# Fitting a minibinder to a thioredoxin domain

The surface this binder covers is made mostly of loops, bordered by short stretches of helix. It belongs to a thioredoxin domain-containing protein from Pseudomonadota, and the 64-residue binder meets it with an N-terminal loop and its third helix. None of these binders has been made or tested; structures and outcomes alike are computed.

Target sequence: MQVTPLSEFDFHPRLANNHGVSLVLFSAPGCGSCRVWLRLLEAFSSPLLQHCHVVDVQTATAVAREYDVFHLPSLFLFVNGKFHAPLHAEATPALLADAIREALAQPAHEEP

Starting binder: GNELYFFESLRDMLEFLRREFPEIYREVLRVARERGVRSENSSEENFKFYFNLFRRLLDELERR

Predicted complex (target, then binder):
Amino acid sequence: MQVTPLSEFDFHPRLANNHGVSLVLFSAPGCGSCRVWLRLLEAFSSPLLQHCHVVDVQTATAVAREYDVFHLPSLFLFVNGKFHAPLHAEATPALLADAIREALAQPAHEEP
Amino acid sequence: GNELYFFESLRDMLEFLRREFPEIYREVLRVARERGVRSENSSEENFKFYFNLFRRLLDELERR
């Protein structure tokens, strides 16, 4: 699916206007496992996921700090513009889909 | 401080600390050993323990 970059300036307005489920990948240049995830997301499709974004932590430092991002890649799920959960999955389509389904079956987590 | 640090793994973080903050590196390992938190166990929980300890010690160093 299309992976739309978010800057620190459009992160909150864009997510607030996203209807349905959004997945956000926190990434940086030079992060090999981040590149693997980006390629996975570009080829990924699921009826459970409507929006997909990538955030460069080197330029969007305020957002990275807000979500207490300390390791890369980091994946966060938003539902109807609100933070829902972090995702912890191996980089395969089946395991990502399972992680999304499991996260949606639980109430929203507190924001970090 | 106001600097952000990101690591792909606990191993990468510890290699960075050994190179860039050797005194913090030694203290992180000392405290983790006392708490029984082994660096060979790279679970997210353990990784976060090491990261939070690094952040605390760095903040202390910057205050003098």

In the binder's loop, L4 rests on target T61 and R65, while F6 nestles among target V57, A64, V69, F70 and L72. From helix 3, binder E44, F47, K48 and F51 cover target F70, H71 and H88. Each candidate makes one or two replacements in the template, the best design so far, and is compared with it.

## 1. L to I at position 4

True or false: would L to I at position 4 favor binding? False; it is predicted to disfavor it. Leucine touches target T61 and R65, but isoleucine reaches only T61. Binder F7 also loses its backbone hydrogen bond to target F70, although binder E44 gains contact there. Branching closer to the backbone may fit this loop less well.

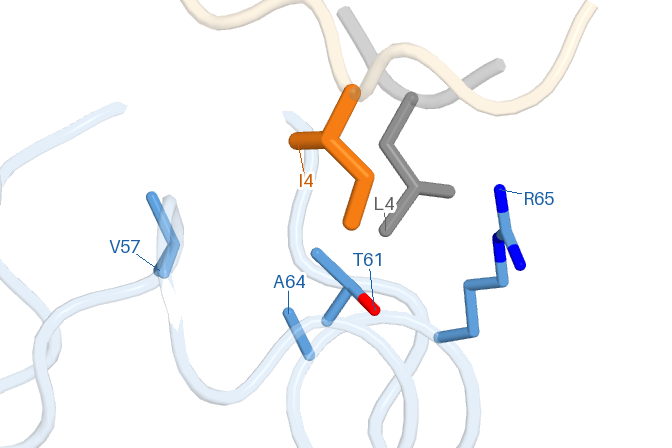
L to I at position 4, with the old side chain gray, the new one orange, and target V57, T61, A64 and R65 blue. Dashes in these pictures mark polar contacts in a single prediction; the description keeps to bonds found in a majority of the models.

## 2. Y to G at position 5, E to D at position 44

Will Y to G at position 5 with E to D at position 44 let the binder engage more strongly? No, far less strongly in the prediction, and no reliable bound arrangement emerges. In the template, Y5 only grazes target V69 and F70, while E44 hydrogen-bonds to target H71 and H88. Glycine may loosen the loop and aspartate may fall short of the histidines, but their effects cannot be separated.

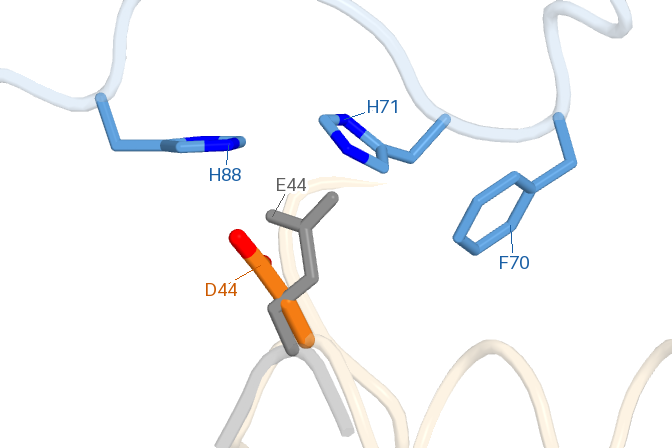
E to D at position 44, overlaid on the template's pose beside target F70, H71 and H88.

## 3. Y to L at position 5

Does Y to L at position 5 leave binding better or worse? Far worse, as modelled, with the binder's placement now uncertain. Tyrosine's faint contact with target V69 and F70 does not explain so large a loss. Its ring may help shape the binder itself.

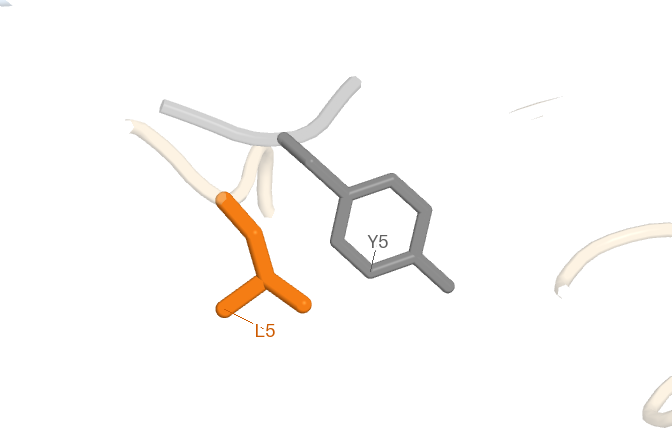
Y to L at position 5, with no target residue near enough to draw.

## 4. E to Y at position 44

Where does E to Y at position 44 stand against the template? Ahead in predicted binding, so it becomes the new template. Glutamate's hydrogen bonds to target H71 and H88 give way to a tyrosine lying against target F70 and H88. This ring-rich patch seems to gain more from a broad aromatic face than from those polar bonds.

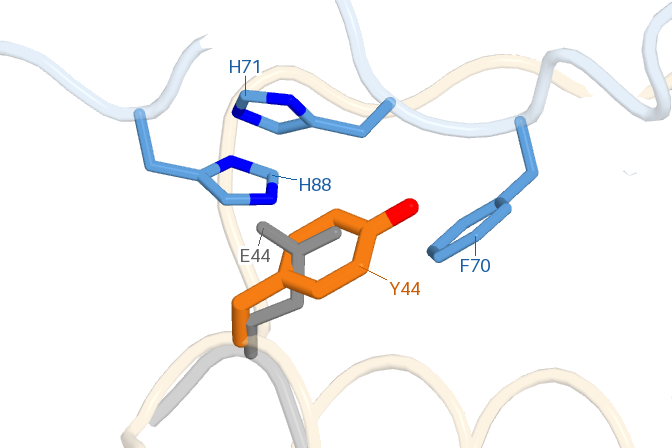
E to Y at position 44, beside target F70, H71 and H88.

## 5. F to T at position 7

Does F to T at position 7 sacrifice binding strength? Yes, the predicted loss is large, and no convincing complex appears. Binder F7 forms backbone hydrogen bonds with the backbone of target F70 and L72. Threonine could make these too in principle, so the phenyl ring may be what holds the loop in position.

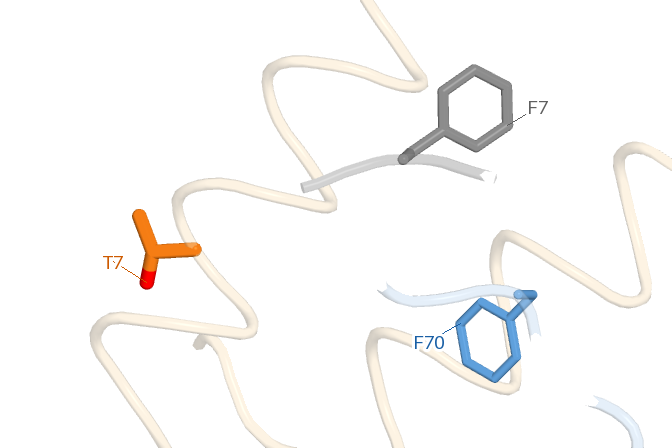
F to T at position 7, overlaid on the template's pose near target F70.

## 6. F to M at position 47

What does F to M at position 47 do to affinity? It raises the computed affinity, and M47 joins Y44 in the template. Both side chains sit against target F70 and H71, so the contacts alone do not explain the gain. Flexible methionine may settle between these rings more comfortably.

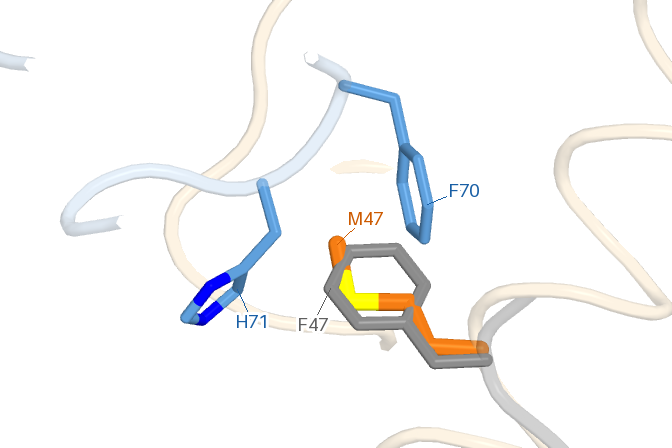
F to M at position 47, against target F70 and H71.

## 7. E to M at position 8

True or false: would E to M at position 8 favor binding? False; it is expected to disfavor it heavily. Glutamate lies against target C31 and hydrogen-bonds to both the side chain and backbone of target S33, while its own backbone bonds to target H71. Methionine merely brushes target C31 and L72. It has the length, but lacks the carboxylate oxygens that probably anchor this position.

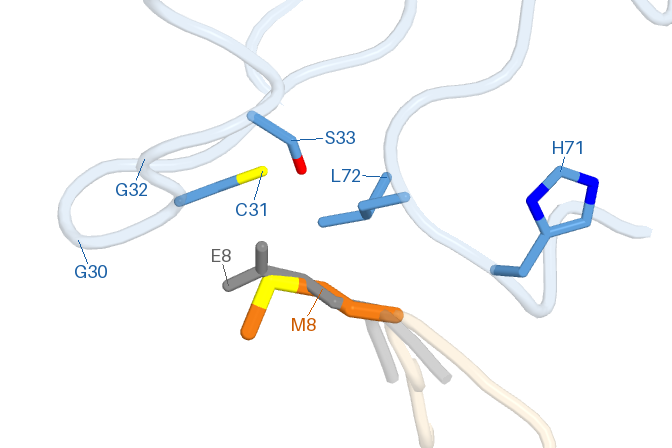
E to M at position 8, near target C31, S33, H71 and L72.

## 8. F to D at position 51, R to I at position 55

Will F to D at position 51 with R to I at position 55 strengthen the binder's hold? No, the modelled hold is much weaker, with no dependable placement. In the template, F51 presses on target F70 and R55 forms a salt bridge with target D68. The pair removes a nonpolar face and a positive charge, and adds an acid near an acidic target residue. Either replacement could be responsible.

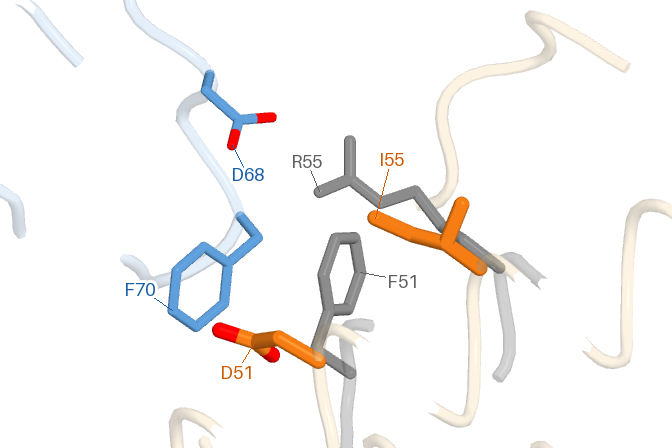
F to D at position 51 and R to I at position 55, overlaid on the template's pose by target D68 and F70.

## 9. L to F at position 4

Is binding better or worse with L to F at position 4? Worse, by prediction. The ring keeps leucine's contacts with target T61 and R65 and adds V57, A64 and V69. However, binder F6 trades target A64 and V69 for A28 and Q58, and binder E8 loses its bond to the backbone of target S33. The larger residue appears to gain ground at its neighbors' expense.

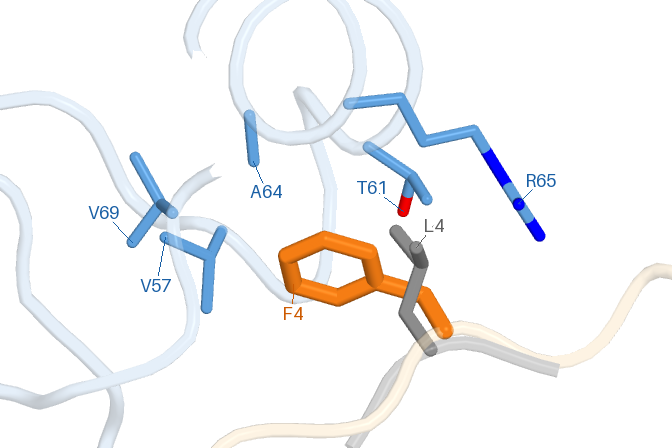
L to F at position 4, among target V57, T61, A64, R65 and V69.

## 10. R to D at position 55

Where does R to D at position 55 place the binder? Far behind the template in computed binding. Arginine's salt bridge to target D68 disappears, and aspartate finds no lasting contact. Reversing the charge probably turns attraction into repulsion.

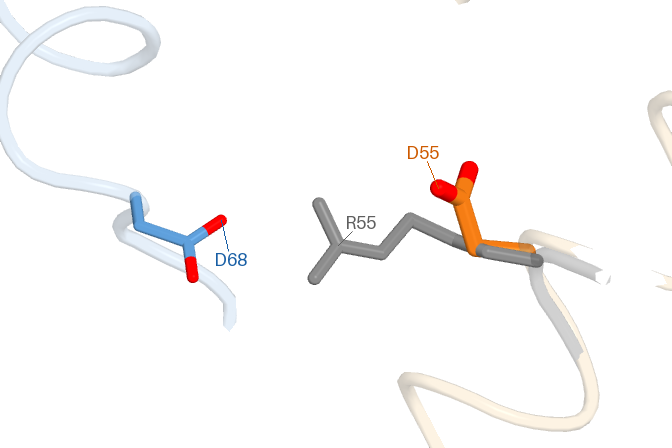
R to D at position 55, near target D68.

## 11. K to R at position 48, L to E at position 61

Does K to R at position 48 with L to E at position 61 cost binding strength? No, predicted strength improves, and both enter the template. Arginine keeps lysine's contact with target F70 and adds a salt bridge to target D68, which binder R55 gives up. Binder position 61 makes no consistent target contact before or after. The new bridge is a plausible cause, but neither replacement is tried alone.

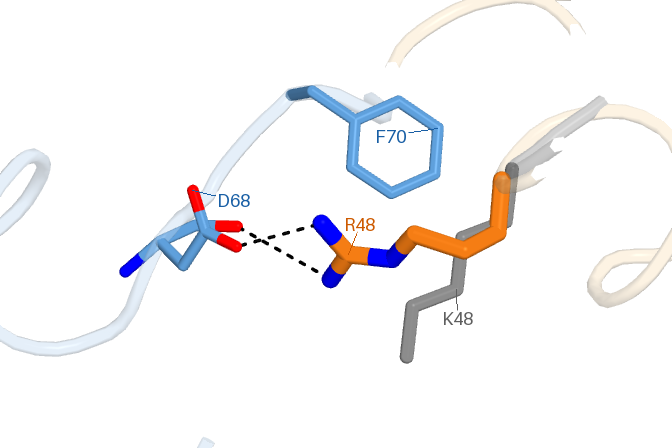
K to R at position 48, beside target D68 and F70.

## 12. L to F at position 4

What does L to F at position 4 do to affinity in the updated template? It again lowers the predicted affinity. Phenylalanine adds target V57 and A64 to leucine's T61 and R65, but binder F6 shifts as before, and binder E8 again loses its bond to the backbone of target S33. The repeat supports crowding as the explanation.

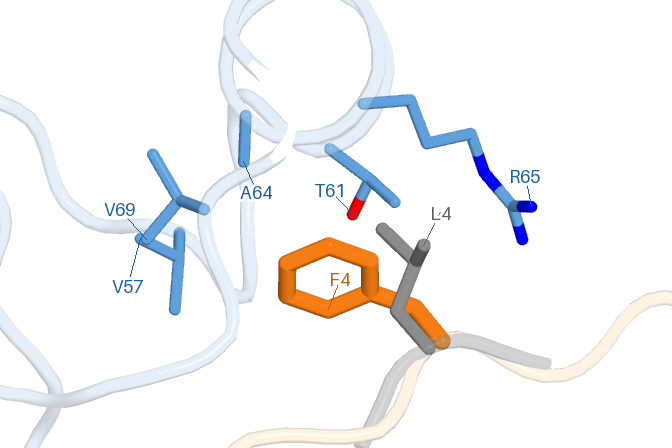
L to F at position 4, with target V57, T61, A64, R65 and V69.

## 13. E to A at position 8, R to K at position 48

True or false: would E to A at position 8 with R to K at position 48 favor binding? False; modelled binding falls sharply, leaving no trustworthy complex. Alanine cannot supply glutamate's hydrogen bonds to target S33, and lysine did not bridge to target D68 earlier. Candidate 7 makes position 8 a likely contributor, though the share of each is unknown.

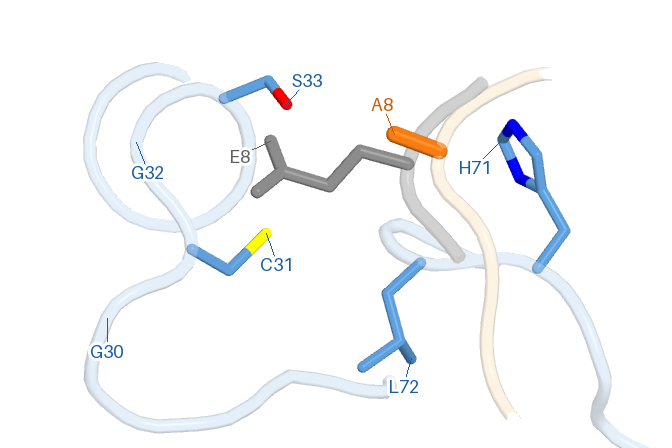
E to A at position 8, near target C31, S33, H71 and L72.

## 14. Y to F at position 5

Will Y to F at position 5 let the binder engage more strongly? No, it is expected to bind about as strongly, and the template keeps tyrosine. Both rings just skim target V69 and F70. Set beside the leucine result, this suggests that the ring matters and the hydroxyl is dispensable.

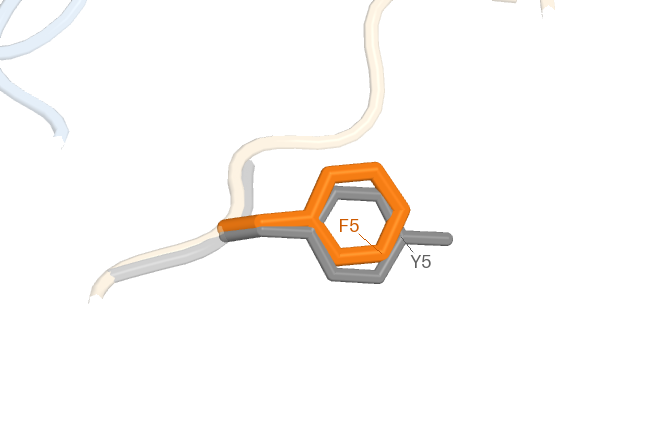
Y to F at position 5, with no target residue close enough to appear.

## 15. M to F at position 47, F to H at position 51

Does M to F at position 47 with F to H at position 51 leave binding better or worse? Much worse, as computed. Position 47 still meets target F70 and H71, and position 51 still meets F70, so the contacts offer no explanation. The first replacement undoes an earlier gain, and the more polar histidine may be a poorer partner for a phenyl ring; both could contribute.

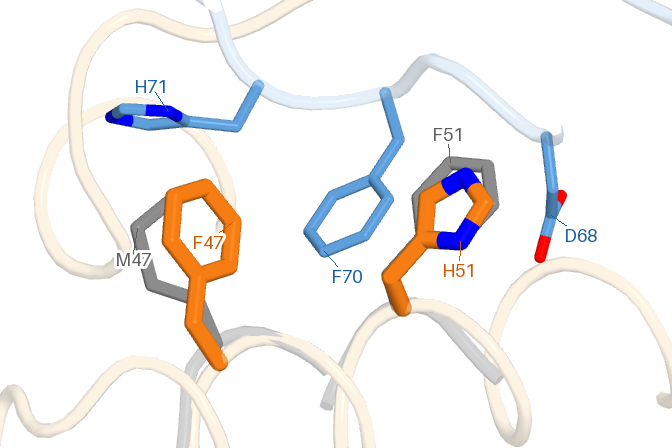
M to F at position 47 and F to H at position 51, by target D68, F70 and H71.

## 16. L to E at position 4

Where does L to E at position 4 stand against the template? Behind it in predicted binding. Glutamate stays against target R65 and forms a salt bridge with it, but contact with target T61 goes, as does the hydrogen bond from binder N2's backbone to R65. The charge pair apparently does not repay those losses.

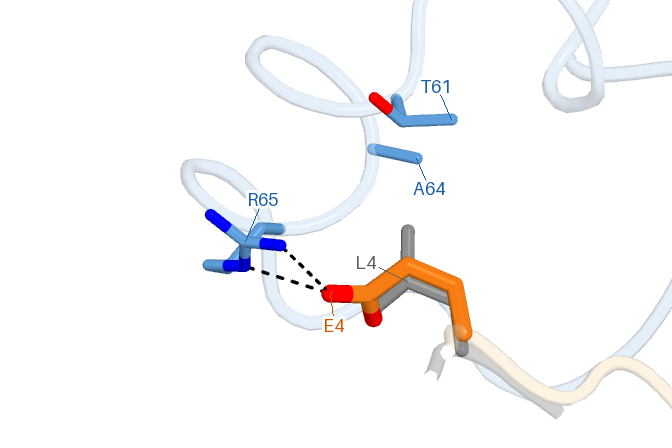
L to E at position 4, beside target T61, A64 and R65.

## What this target wants from a binder

The best design is candidate 11, which carries E to Y at position 44, F to M at position 47, K to R at position 48 and L to E at position 61. It is predicted to bind far better than the start, with a confidently modelled interface.

Final binder: GNELYFFESLRDMLEFLRREFPEIYREVLRVARERGVRSENSSYENMRFYFNLFRRLLDEEERR

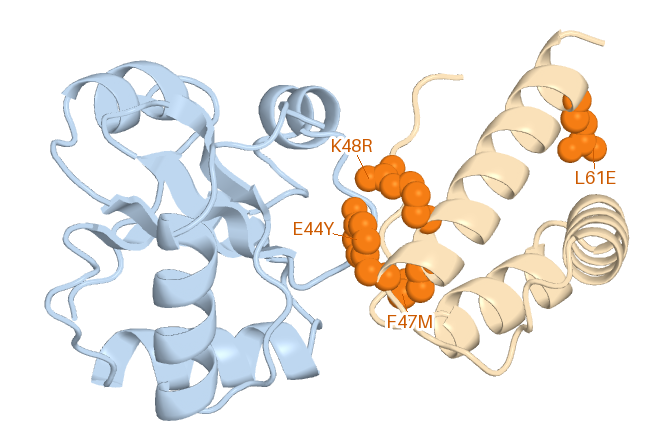
The final complex, with the target pale blue, the binder pale orange, and side chains that differ from the start as orange spheres.

In the binder's loop, the predictions favor the starting chemistry: leucine at position 4, an aromatic ring at 5, phenylalanine at 7, and glutamate at 8 to hydrogen-bond with target S33. Binder F6 fills a nonpolar patch, though it is never varied. On helix 3, they favor surrounding target F70 with tyrosine at 44, methionine at 47 and, on the evidence of paired replacements, arginine at 48 and phenylalanine at 51. Target D68 appears to want an arginine partner, supplied from position 55 or 48.

The predictions disfavor an acid at binder position 55, the loss of the rings at 5 and 7 or the carboxylate at 8, and a β-branched, bulkier or acidic residue at 4, where new contacts come at the cost of existing ones.